User: Which surface of the target does the binder cover? The target is an actinomycete VapC family toxin from a type II toxin-antitoxin system, and the binder is an 85-residue minibinder.

Target: MEIGKLCGHDIVLDTNVLSHAENSTFEHHDSAKCILEWMRGSSTLWVVDNTGKSKPDPKTSLLFAEYRATLQPMGAPLQLFTMCLLTGRVVFAERPNQANRSRIRKLIPRNNKDQAVLGAALDAEDQVLVSNDLDDFSPNVRDTIRKVLGVNVVHTQECSTE

Starting binder: SRRERRRERFLEPQPGAVEVALDFVPDNPELQKVIKKIIKVVEDILDSDDDEERSRLMREYLRLVRQYERLFDKAFKAAKKEEEQ

Advisor: It covers a largely hydrophobic patch formed by the target helices carrying F64 and L78 through T87, along with neighbouring loops at M74 and G88. The binder's first and third helices supply most of the contacts. Every structure and binding outcome here is a computer prediction, not a measurement.

User: Take a binder mutant with R to H at position 9, Q to S at position 14 and P to M at position 26. R9 grazes target G88, Q14 rests on it, and P26, in a loop, meets target M74. What is the net effect on binding?

Advisor: A large predicted loss, so the starting binder remains the working design. No reliable pose emerges, and the three mutations cannot be judged separately.

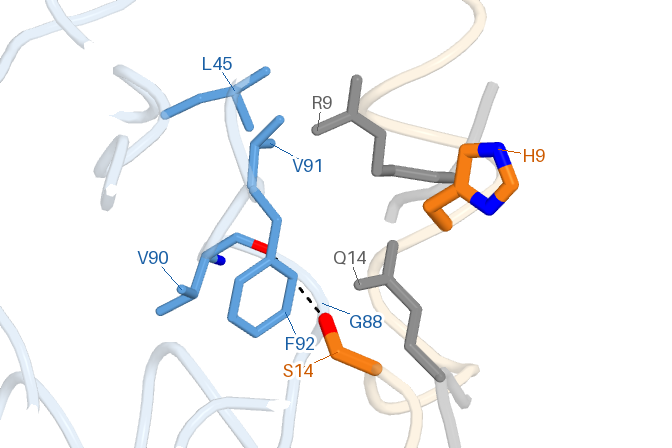
Q to S at position 14 and R to H at position 9 near target L45, G88 and V90, with old side chains gray, new ones orange and target residues blue. Only one of the repeated predictions is pictured each time, with dashes for its possible hydrogen bonds; a bond that most other predictions lack is treated as absent in the text.

User: Does Q to N at position 14 with P to Y at position 26, changing those same contacts with target G88 and M74, bring stronger binding?

Advisor: No, predicted binding weakens, and the pose is again uncertain. Both mutants remove P26, whose ring may steady the loop, but both also change position 14.

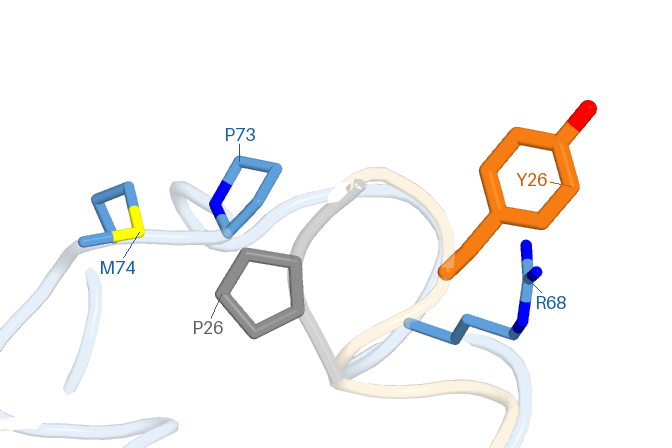
P to Y at position 26, laid onto the earlier pose, near target R68, P73 and M74.

User: Would P to A at position 13 with V to L at position 20 improve our hit? Both lie in the first helix, where P13 has no lasting contact and V20 touches target P58 and F64.

Advisor: Yes, a predicted improvement, and this becomes the working design. L20 keeps both contacts and reaches target L85 and F92, while binder R7 hydrogen-bonds to the backbone of target T87. The longer leucine plausibly fills a hydrophobic hollow. A13 has no steady contact, though removing proline may help the helix.

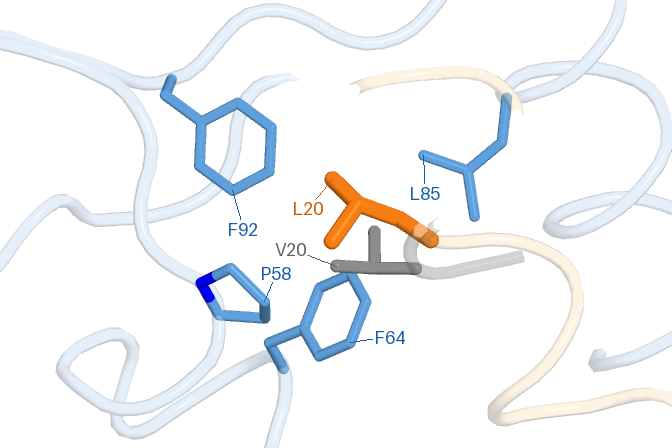
V to L at position 20 among target P58, F64, L85 and F92.

User: Consider Q to V at position 14, G to Q at position 16 and A to Y at position 79. Q14 now brushes target V90, and the other two have no stable contact. Does this mutant bind less or more avidly?

Advisor: Far more avidly in the prediction, so all three carry forward. Binder Y79, in the third helix, lies against target M74, and A13 settles on target G88. V14 skims target L86 through G88, Q16 skims P56, and the R7 hydrogen bond disappears. An aromatic ring suits methionine, and replacing glycine may firm up the first helix, but neither is tested alone.

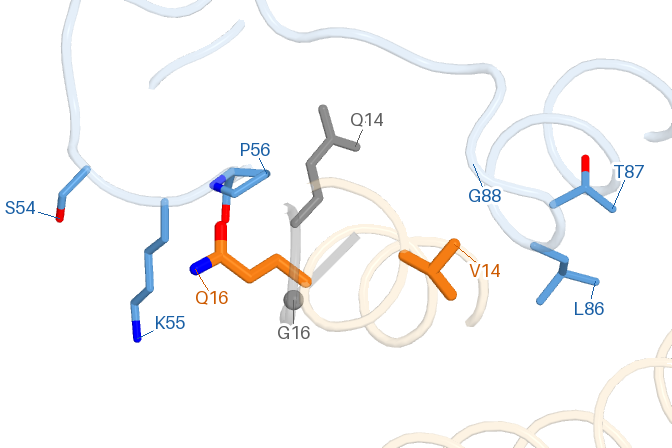
Q to V at position 14 and G to Q at position 16 near target P56, L86 and G88, with the old binder laid onto the new pose.

User: What happens with F to Y at position 24 and F to L at position 76? F24 nestles among target F64, Y67, R68, L78, F81 and L85, while F76 touches M74.

Advisor: Predicted binding deteriorates sharply. Y24 hydrogen-bonds to the backbone of target F64 but loses Y67, and the binder shifts. L76 still reaches target M74. The added hydroxyl may fit poorly in this mostly nonpolar pocket, although the smaller L76 could contribute.

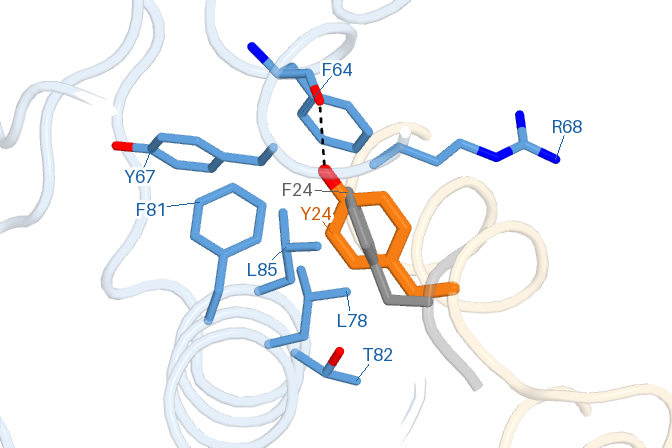
F to Y at position 24 among target F64, Y67, L78 and F81.

User: What is the net effect of Q to H at position 16 with A to Y at position 21? Q16 grazes target P56, and A21 sits against L85 and L86.

Advisor: A large predicted loss, with no dependable pose. Tyrosine probably needs more room than the two target leucines leave, though H16 is not ruled out.

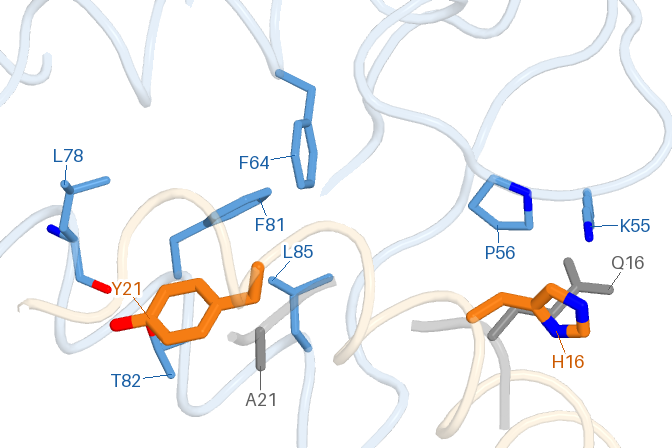
A to Y at position 21 and Q to H at position 16, laid onto the earlier pose, near target P56, T82 and L85.

User: V65, in the third helix, only brushes target M83, L86 and T87. Does V to E at position 65 strengthen binding?

Advisor: No, predicted binding weakens greatly, and no trustworthy pose remains. A likely reason is that a charged group is costly to bury beside methionine and leucine.

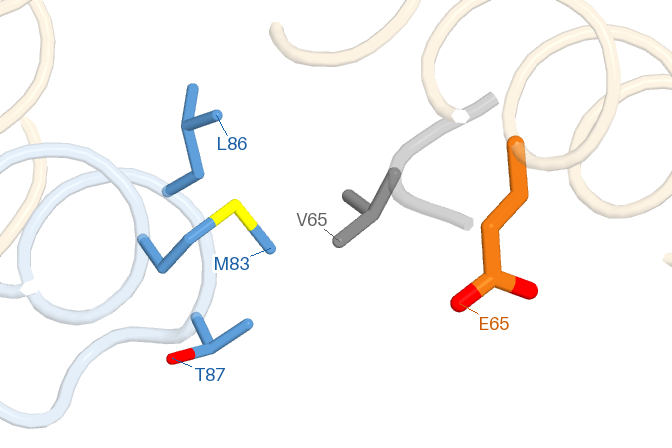
V to E at position 65, laid onto the earlier pose, beside target M83, L86 and T87.

User: Would A to V at position 17 with Y to I at position 68 be an improvement? A17 touches target L85, and Y68 spans T82, M83 and L86.

Advisor: No, a major predicted setback. V17 keeps target L85, but I68 retains only L86. The binder shifts, and its L20 and A21 lose target F92 and L85, respectively. Isoleucine probably cannot cover what the broad ring does, and branched V17 may also disturb the fit.

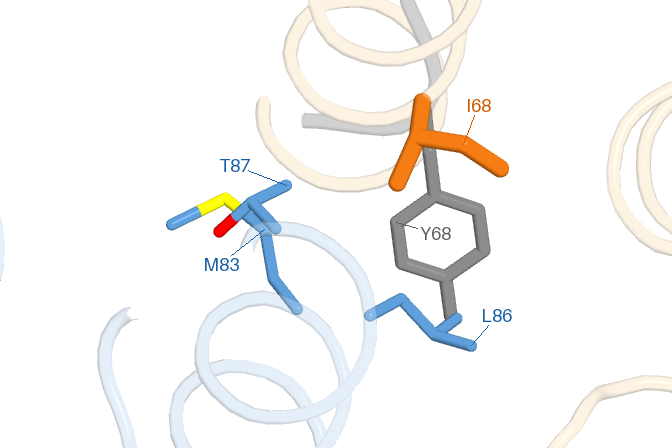
Y to I at position 68 near target M83, L86 and T87, with the old binder laid onto the new pose.

User: With R to Q at position 9 and D to P at position 23, is binding less or more avid? R9 skims target L45 and G88, and D23 meets F64 and R68.

Advisor: Less avid, as modelled. Q9 has no lasting contact, P23 keeps only target R68, and in the shifted pose binder F24 loses target Y67. Proline lacks a backbone NH and may distort the helix just before F24.

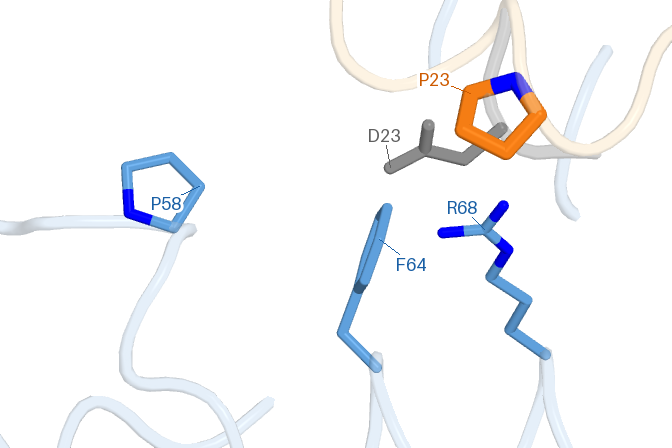
D to P at position 23 near target P58, F64 and R68.

User: What happens with A to V at position 21, D to N at position 23 and F to V at position 72? A21 touches target L85 and L86, D23 touches F64 and R68, and F72 covers M74 and Q79.

Advisor: Binding is expected to deteriorate badly. V21 adds target T82, but N23 loses R68, and both V72 and Y79 lose M74 as the binder moves. Crowding at position 21 and a gap at 72 are both plausible causes.

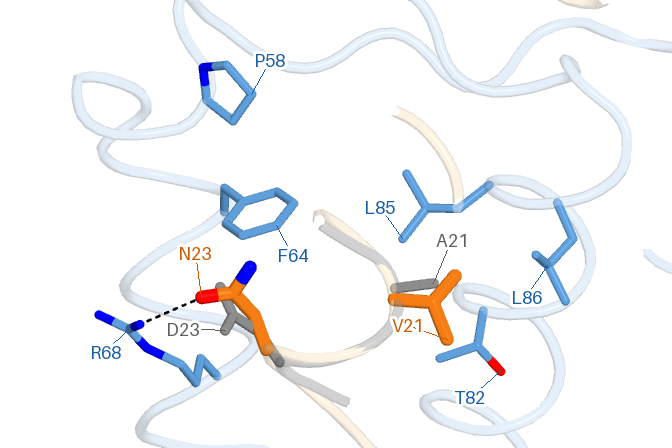
A to V at position 21 and D to N at position 23 near target F64, R68, L85 and L86.

User: What is the net effect of R to A at position 9, R to Q at position 54 and Y to R at position 61? R9 grazes target L45 and G88, R54 has no steady contact, and Y61 hydrogen-bonds to the backbone of target L86.

Advisor: A large predicted loss. The pose shifts, A9 meets target P56, and Q54 stays clear. R61 loses the hydrogen bond and merely brushes target L86 through G88. Flexible, charged arginine is probably a poor substitute for a ring that holds its hydroxyl in place.

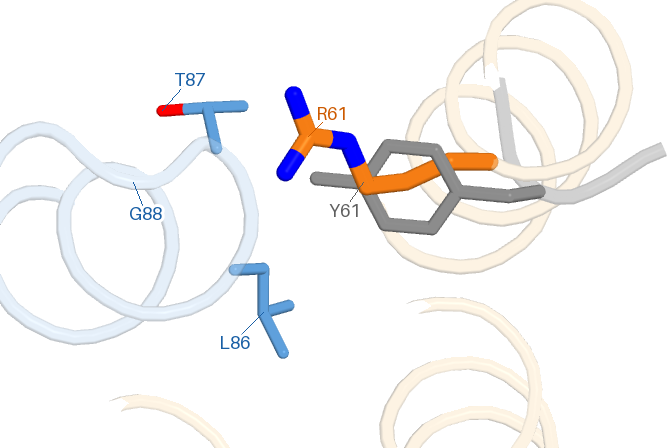
Y to R at position 61 beside target L86, T87 and G88.

User: Does binding strengthen if Y to R at position 61 comes with I to D at position 35? I35, in the second helix, touches target L86, as Y61 does.

Advisor: No, predicted binding is much weaker, with no credible pose. Both mutations put charge near an exposed leucine. This adds to the suspicion about R61 without isolating it.

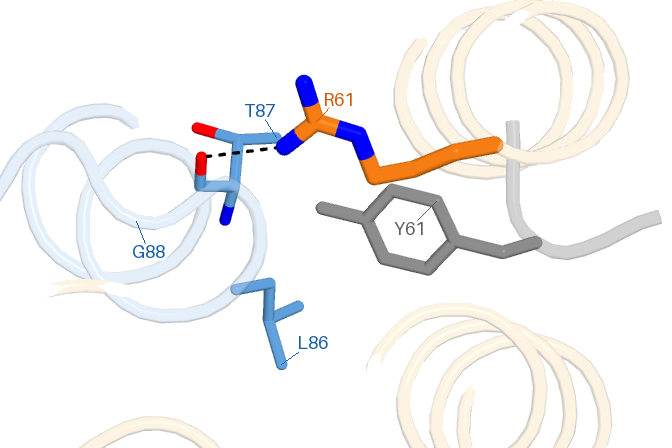
Y to R at position 61 in this mutant, near target L86, T87 and G88.

User: Would D to Y at position 23, I to L at position 35 and E to L at position 69 improve our hit? The old residues touch target F64 and R68, L86, and M83, respectively.

Advisor: No, a severe predicted setback. Y23 keeps only target R68, L35 barely reaches L86, and L69 stays on M83. The binder shifts, pulling its A21 off both target leucines. Extra hydrophobic bulk does not appear to be enough, though the culprit is unclear.

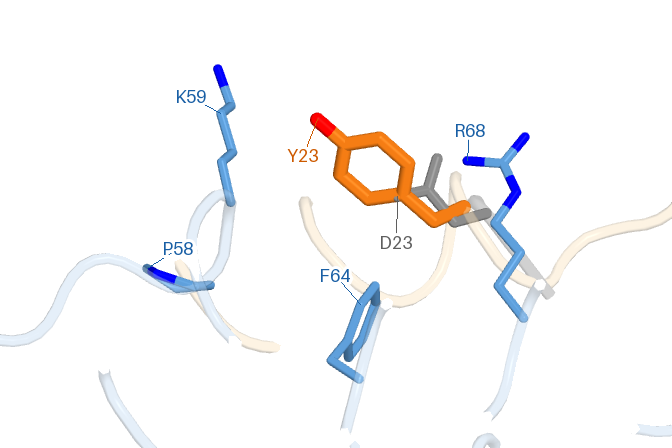
D to Y at position 23 near target P58, F64 and R68.

User: A17 rests on target L85. With A to N at position 17 alone, does the mutant bind less or more avidly?

Advisor: More avidly in the prediction, making it the working design. N17 keeps target L85, adds G88 and V90, and hydrogen-bonds to the V90 backbone. Its amide seems to satisfy a strand edge, which alanine and valine side chains cannot do. The gain comes despite binder D23 losing target R68 and I35 losing L86.

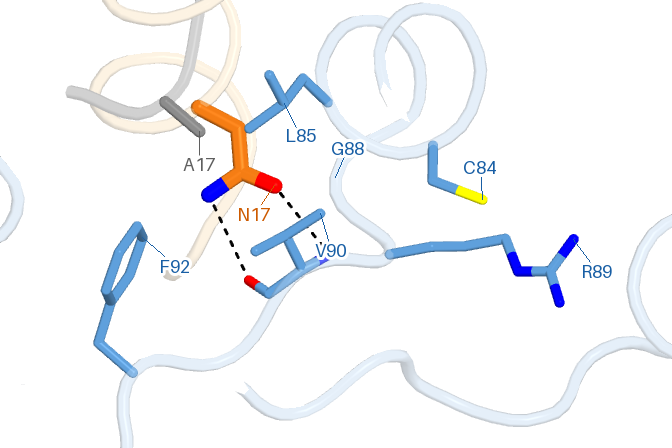
A to N at position 17 beside target L85, G88 and V90.

User: What happens with D to P at position 27, a loop residue with no steady target contact?

Advisor: Predicted binding stays about level, so the mutation is not kept. P27 also stays off the target, and the loop apparently tolerates it.

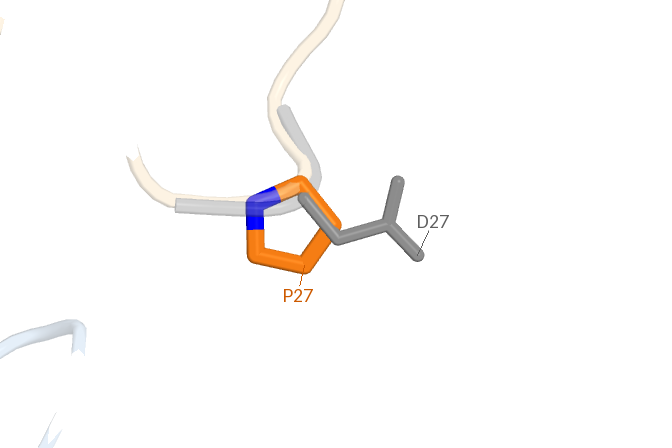
D to P at position 27, with no target residue close enough to draw.

User: What is the net effect of F to L at position 24 with V to L at position 42? F24 fills the pocket around target F64 and F81, while V42, in the second helix, has no lasting contact.

Advisor: A net predicted loss. L24 gives up target Y67 and L85, N17 loses packing against G88 and V90, and L42 stays clear. Leucine probably underfills the pocket, although L42 could alter the binder's own packing.

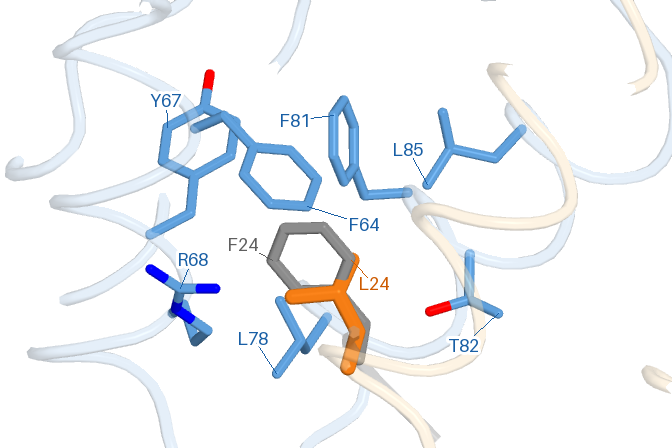
F to L at position 24 among target F64, Y67, F81 and L85.

User: Does V to A at position 65, beside target M83, L86 and T87, bring stronger binding?

Advisor: No, predicted binding weakens greatly. A65 touches target T87, but the pose shifts and binder A13 and N17 lose their packing on target G88. Since glutamate also fares badly, valine may be a nonpolar spacer that sets how the binder sits.

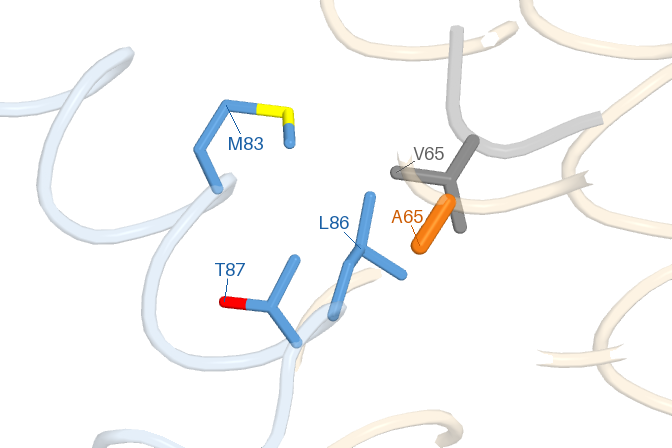
V to A at position 65 beside target M83, L86 and T87.

User: Would F to Y at position 10, E to D at position 69 and F to W at position 72 be an improvement? F10 now has no steady contact, E69 touches target M83, and F72 covers M74 and Q79.

Advisor: No, the predicted change is lateral and is not kept. Y10 meets target V91, D69 adds a hydrogen bond to Q79, W72 adds G75, and binder R3 forms a salt bridge with target E125. A13 loses target G88. The contacts do not explain why so many additions bring no gain.

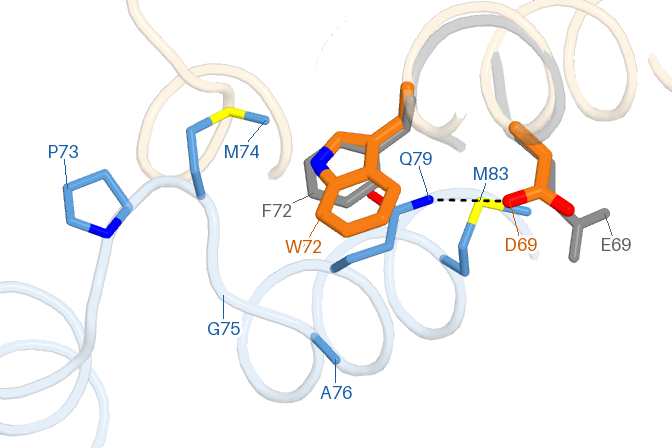
F to W at position 72 and E to D at position 69 near target M74, G75, Q79 and M83.

User: Which design is best overall, and what does this target want?

Advisor: The best is the working design that gained N17, along with the earlier A13, V14, Q16, L20 and Y79. It has a confident modelled interface and far better predicted binding than the start.

Final binder: SRRERRRERFLEAVPQNVELALDFVPDNPELQKVIKKIIKVVEDILDSDDDEERSRLMREYLRLVRQYERLFDKAFKAYKKEEEQ

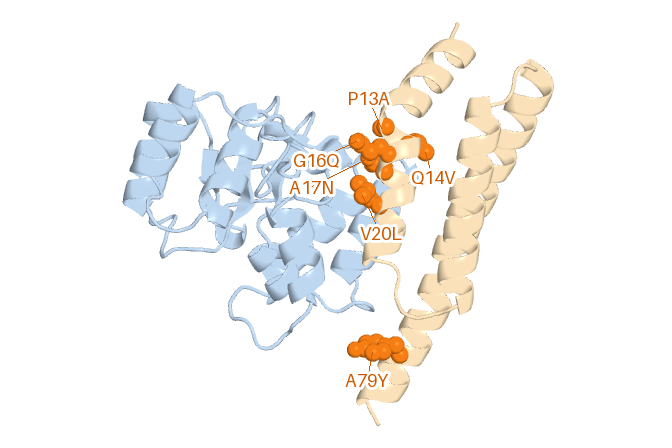
The whole final complex, with the target pale blue, the binder pale orange and side chains that differ from the start as orange spheres.

The predictions favor a closely fitted hydrophobic interface. On the binder, that means phenylalanine at 24 in the pocket around target F64 and F81, leucine at 20 reaching target F92, and a small residue at 21 against target L85 and L86. Aromatic rings at 68, 72, 76 and 79 cover the target from M74 to L86. Binder N17 and Y61 supply hydrogen bonds to the target backbone at V90 and L86.

The clearest single-mutation evidence favors asparagine at 17 and valine at 65. Mutants with several changes suggest, less firmly, avoiding charge near target L86, bulk at binder position 21, proline within the first helix, replacement of P26 and smaller substitutes for the aromatic residues.